User: The target is a Burkholderiales lysozyme, possibly a single domain of it.

Target sequence: MRPADDALEQALTLIRAFEGCRLRAYRDLVGVWTIGWGETLGVAEGMVWTQAQADAMLRRRVGQYLLGVLKRCPALHLEPPARLAACVSLAYNIGLGAFGASSVCRKLMRQDLAGAADSFLLWNKAGGRVVAGLSRRRRAERHLFASIEA

Starting binder: DDVERVILFYAFVARIEEEVGVEIPSDDDLDEMRREFFRRLAAGEIGDIKDPELIRRFAREFFSR

Expert: All structures and binding outcomes here are computed rather than measured.

User: Binder Val3 rests against target His143 and Leu144, and binder Val6 against His143. Should I prioritize a variant with V3Q and V6R?

Expert: No, deprioritize it; predicted binding falls. No reliable pose emerges, but long polar side chains may suit this patch less than compact valines. The starting design stays.

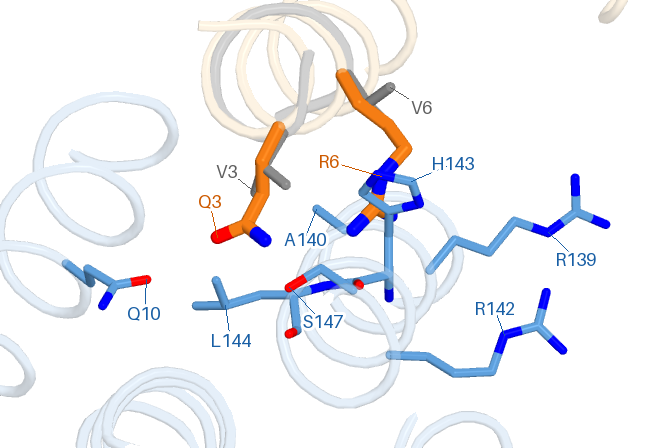
V3Q and V6R overlaid on the earlier pose near target His143 and Leu144, with old side chains gray, new ones orange and target residues blue. Throughout, dashed lines are the polar contacts of just the one model drawn; the description keeps to bonds found in a majority of the models.

User: Binder Ile7 contacts target Leu14, while binder Leu30 leans on target Arg136 and binder Ile24 grazes it. Do I7M, I24Q and L30K weaken or strengthen binding?

Expert: They greatly weaken predicted binding and are dropped. The pose is uncertain, though lysine beside the target's positive Arg136 could be unfavorable.

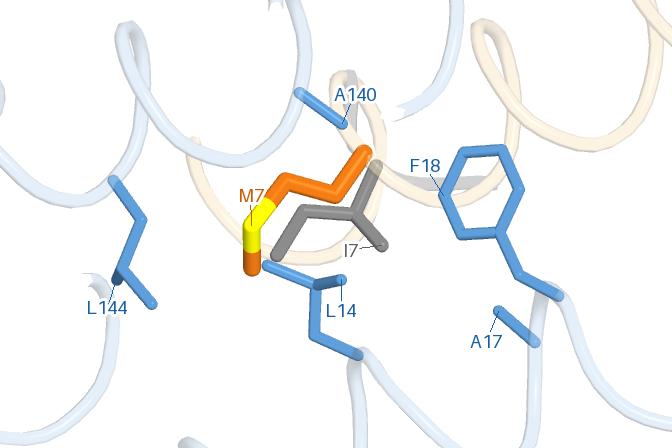
I7M overlaid on the earlier pose near target Leu14 and Leu144.

User: V3T changes the binder valine against target His143 and Leu144, and D27E lengthens an aspartate that just reaches target Arg139. Is binding stronger or weaker?

Expert: Stronger, by prediction, making this the best design so far. Binder Thr3 keeps valine's branched shape and contacts, while binder Glu27 forms a salt bridge with target Arg139. The extra reach may help, though neither mutation is tested alone.

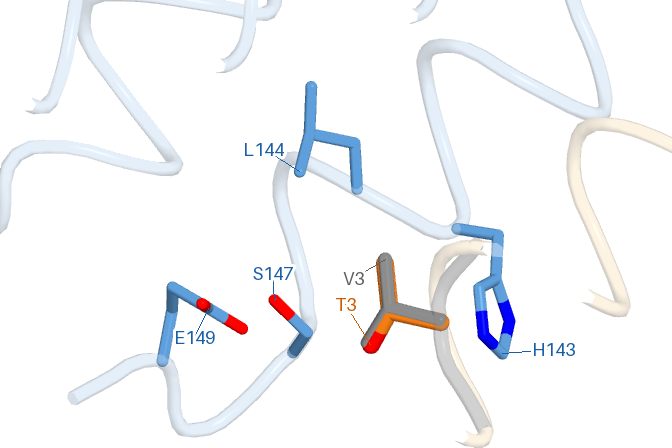
V3T beside target His143 and Leu144.

User: E27Q neutralizes that bridging glutamate, and K50L replaces a loop lysine hydrogen-bonded to the backbone of target Arg16. Is binding enhanced?

Expert: No, predicted binding is sharply diminished, so neither is kept. There is no dependable pose, but glutamine cannot form a salt bridge and leucine's side chain cannot hydrogen-bond, and either loss could matter.

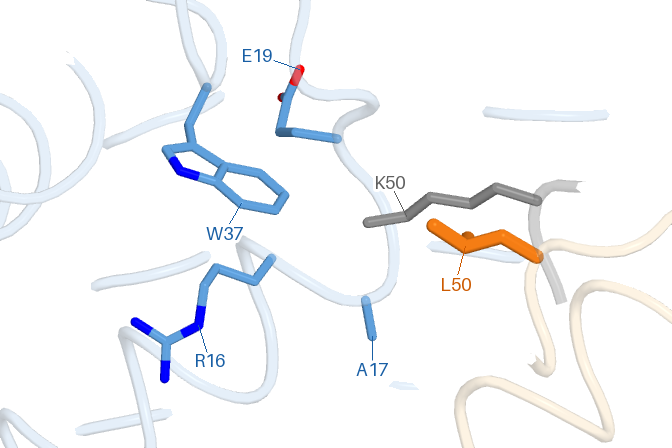
K50L near target Arg16 and Glu19.

User: Binder Asp2 brushes target His143, and binder Glu4 and Val13 lie against target Thr13 and Arg136, respectively. Do D2G, E4Q and V13I make the binder stickier?

Expert: No, it is predicted to be less sticky, and they are dropped. Binder Gly2 has no lasting contact, Gln4 only skims target Thr13, and binder Ile13 still meets target Arg136. Glycine may also loosen the start of the first helix.

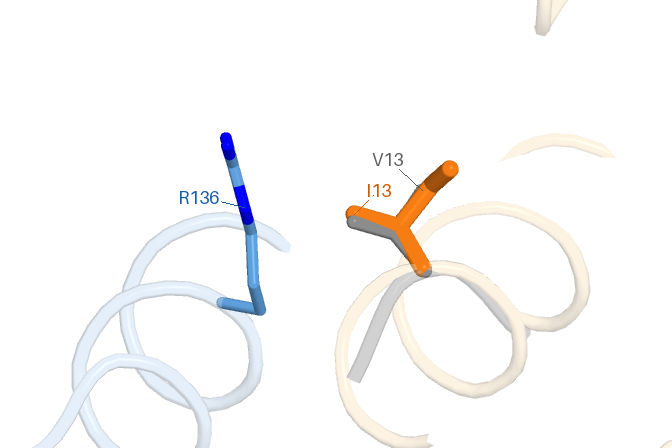
V13I beside target Arg136.

User: Binder Tyr10 lies across target Arg136, Arg139 and Ala140, and binder Glu17 forms a salt bridge with Arg136. Should I prioritize Y10M with E17D?

Expert: No, set it aside; expected binding falls steeply. The binder cannot be placed with confidence. Losing the broad ring while shortening the acid may undermine its hold around target Arg136.

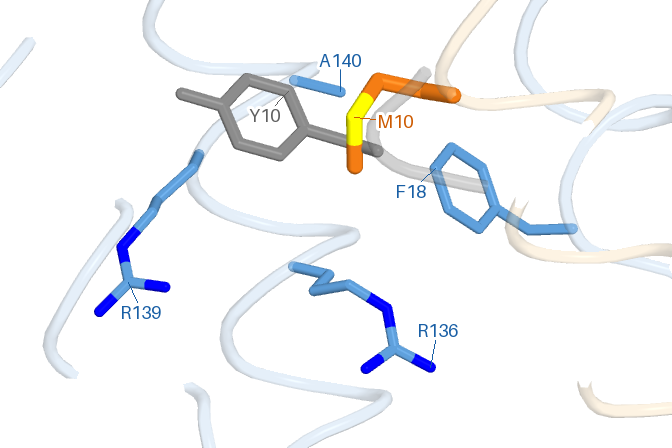
Y10M near target Arg136, Arg139 and Ala140.

User: Binder Arg15 hydrogen-bonds to the target backbone at Ala17 and Phe18, and binder Lys50 does so at Arg16. Binder Pro25 has no stable contact. With R15H, P25T and K50H, is binding stronger or weaker?

Expert: Much stronger in the predictions, and this becomes the best design so far. Binder His15 hydrogen-bonds to the backbone of target Ala17 and rests on Phe18. Binder His50 bonds to the backbone of target Arg16 and Glu19 and lies against Ala17 and Gly20. Binder Thr25 finds no steady partner.

Elsewhere, binder Ile24 gains a backbone hydrogen bond to target Arg136, and binder Ile49 meets target Ala17. Binder Tyr10 leaves Arg136, and the binder's Glu27 loses its salt bridge. The histidines plausibly help by combining hydrogen bonding with ring packing, but no mutation can be credited alone.

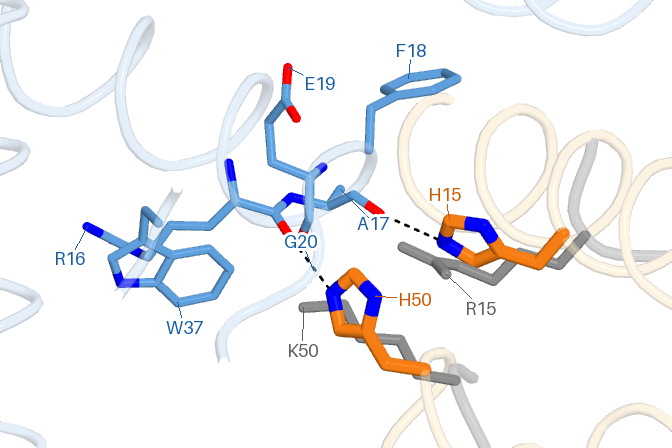
K50H and R15H beside target Arg16, Ala17, Phe18 and Glu19.

User: Neither Asp1 nor Arg35 of the binder consistently touches the target. Is binding enhanced by D1S and R35E?

Expert: Yes, predicted binding is enhanced, and both join the best design so far. Neither new residue makes a steady contact, so the contacts do not explain the gain.

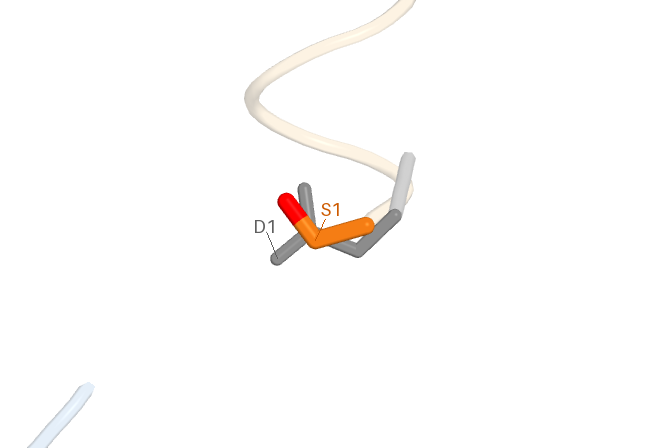
D1S, with no target residue near enough to be drawn.

User: E17D shortens the binder acid paired with target Arg136, and L30M replaces the leucine against that same arginine. Is the binder stickier?

Expert: No, less sticky as modelled, so both are discarded. Binder Asp17 keeps the salt bridge, but Met30 hardly reaches the arginine. Looser packing there may be the cost.

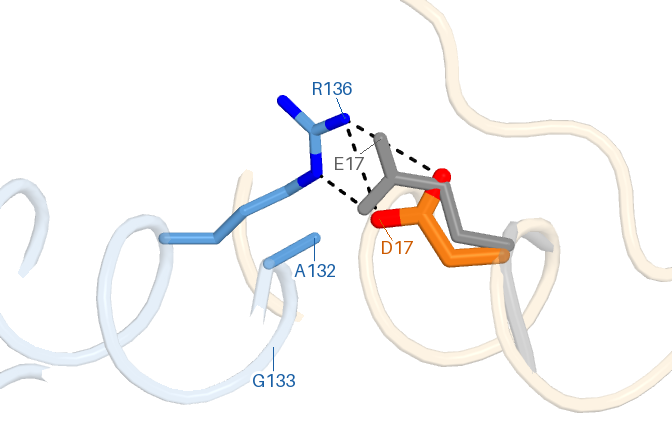
E17D near target Ala132, Gly133 and Arg136.

User: Binder Ile7 now sits against target Leu14 and Leu144, and binder Ala14 and Leu30 against target Arg136. Should I prioritize I7N, A14S and L30S?

Expert: No, pass over them; computed binding drops sharply, with no trustworthy pose. Swapping nonpolar side chains for small polar ones probably sacrifices hydrophobic packing.

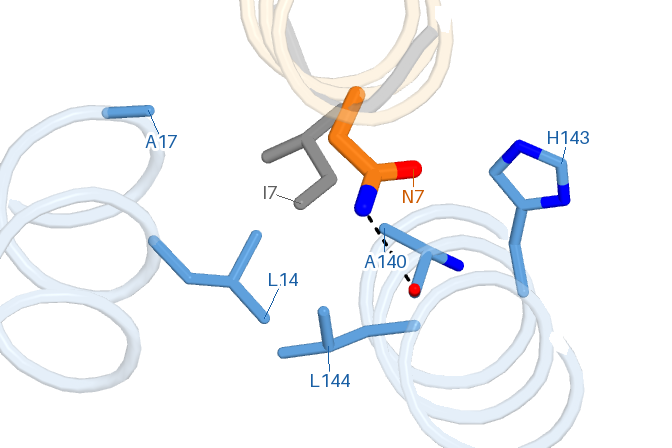
I7N near target Leu14 and Leu144.

User: Binder Ala11 nestles against target Ala17 and Phe18. Binder His50 touches target Ala17 and bonds to the backbone of Arg16 and Glu19. Do A11F and H50W weaken or strengthen binding?

Expert: They are predicted to weaken it greatly and are not kept. The pose is unresolved, but the larger rings may crowd a closely fitting surface.

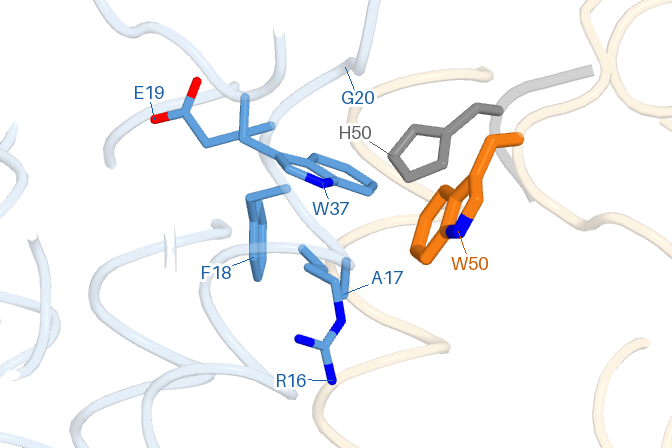
H50W overlaid on the earlier pose near target Arg16, Ala17 and Glu19.

User: Binder Tyr10 covers target Arg139 and Ala140, and binder Ile49 contacts target Ala17. Which word fits binding with Y10E and I49L: stronger or weaker?

Expert: Weaker, by a large predicted margin, so both are dropped. Binder Glu10 forms salt bridges with target Arg136 and Arg139 and touches Ala140, and binder His50 adds packing against target Glu19. However, binder Leu49 only grazes target Ala17, and binder Ile7 loses target Leu144. The new charge pairs apparently cannot repay the lost nonpolar fit.

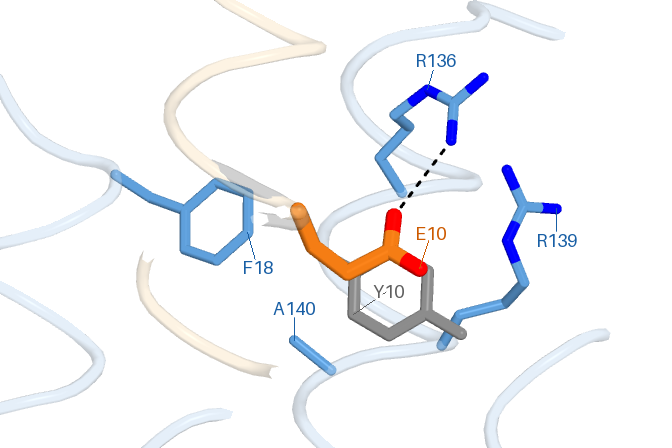
Y10E beside target Arg136, Arg139 and Ala140.

User: V6Q replaces the binder valine on target His143, and H15R reverts the histidine that engages target Ala17 and Phe18. Does that make the binder stickier?

Expert: No, it is expected to be far less sticky, and neither carries forward. Binder Gln6 still meets target His143, while binder Arg15 keeps the backbone bond to target Ala17 but loses the Phe18 packing. Binder Thr3 and Glu4 also lose target His143 and Thr13, respectively, although binder Tyr10 and Glu17 gain packing on target His143 and Arg136. The losses seem to matter more.

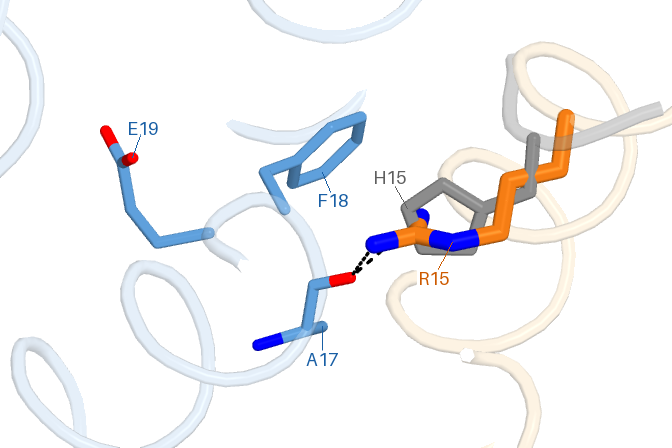
H15R beside target Ala17 and Phe18.

User: A11V enlarges the binder alanine against target Ala17 and Phe18, and E23R reverses the charge of a loop residue touching target Ala132. Is binding enhanced?

Expert: No, predicted binding is diminished, so they are left out. The binder adopts a different pose, in which its Val11 touches only target Phe18. Binder Arg23 forms a salt bridge with target Asp118 and contacts Leu121, but sits near the target's like-charged Arg142. Either added bulk or reversed charge could drive the shift.

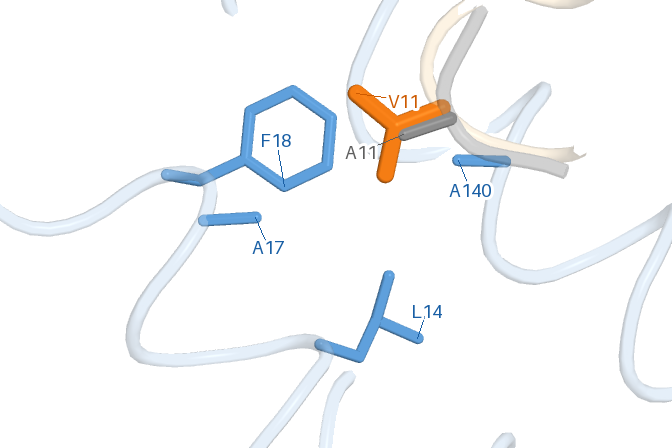
A11V near target Ala17 and Phe18, with the old binder overlaid on the new pose.

User: Y10F removes the hydroxyl from the binder ring on target Arg139 and Ala140, and H15R again replaces the histidine at target Ala17 and Phe18. Is this variant stickier?

Expert: No, far less sticky by prediction, and it is set aside. Binder Phe10 keeps the ring's contacts, and binder Ile7 gains target Ala140. Binder Arg15 again bonds to target Ala17 without packing against Phe18, and binder His50 loses Ala17. Both reversions to arginine fare poorly, suggesting that His15 matters, though neither isolates it.

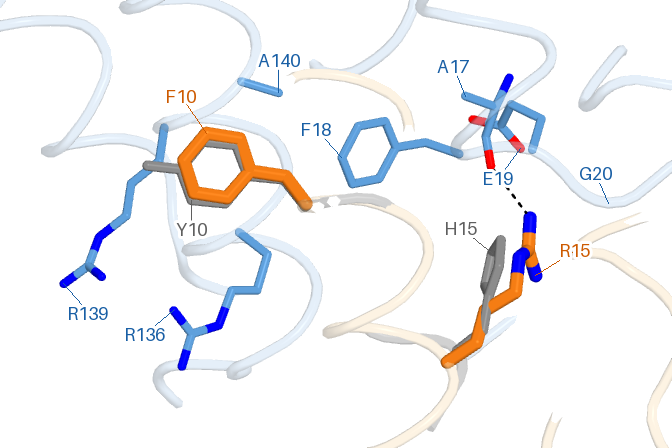
Y10F and H15R near target Ala17, Phe18, Arg139 and Ala140.

User: Binder Glu4 rests on target Thr13, and binder Ile24 makes a backbone hydrogen bond to target Arg136. Should I prioritize E4Y with I24S?

Expert: No, deprioritize it; predicted binding falls. Binder Tyr4 still meets target Thr13, but binder Ser24 loses the hydrogen bond and only brushes target Ala132 and Arg136. Binder Glu23 also leaves Ala132. Isoleucine may help hold this loop in position.

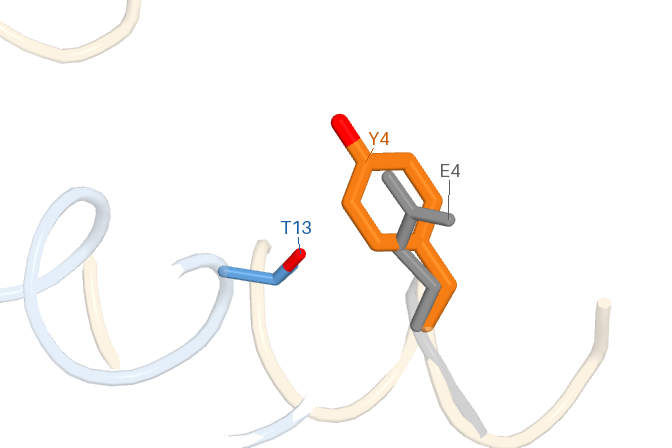
E4Y beside target Thr13.

User: Which design is best overall?

Expert: The one carrying D1S, V3T, R15H, P25T, D27E, R35E and K50H. It is predicted to bind far better than the start, with a confidently modelled interface.

Final binder: SDTERVILFYAFVAHIEEEVGVEITSEDDLDEMREEFFRRLAAGEIGDIHDPELIRRFAREFFSR

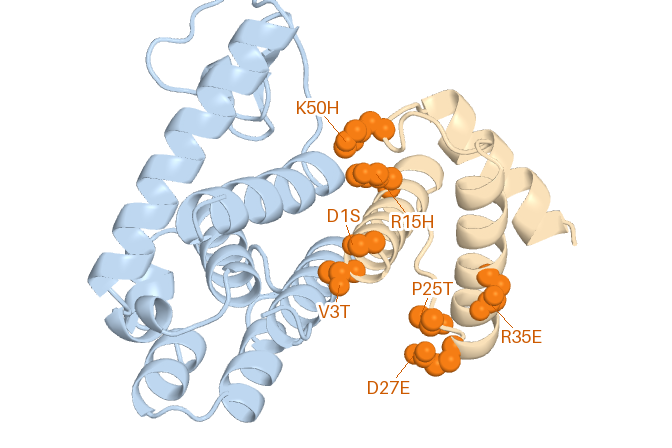
The final complex, with the target pale blue, the binder pale orange and side chains that differ from the start as orange spheres.

User: What does this target want from a binder?

Expert: The predictions favor close packing along the binder's first helix: compact Thr3 and Val6 at target His143, hydrophobic Ile7 at target Leu14 and Leu144, aromatic Tyr10 over target Arg139 and Ala140, and small Ala11 at target Ala17 and Phe18.

Around target Arg136, they favor the binder's acidic Glu17, nonpolar Val13, Ala14 and Leu30, and the backbone bond from Ile24. Along target Arg16 to Glu19, they favor binder His15 and His50, which both hydrogen-bond and pack, supported by Ile49.

They argue against polar replacements at binder positions 6, 7, 10 and 30, extra bulk at 11 and 50, arginine at 15, and trading packing for salt bridges. Because the mutations come in groups, each single-position preference remains an inference.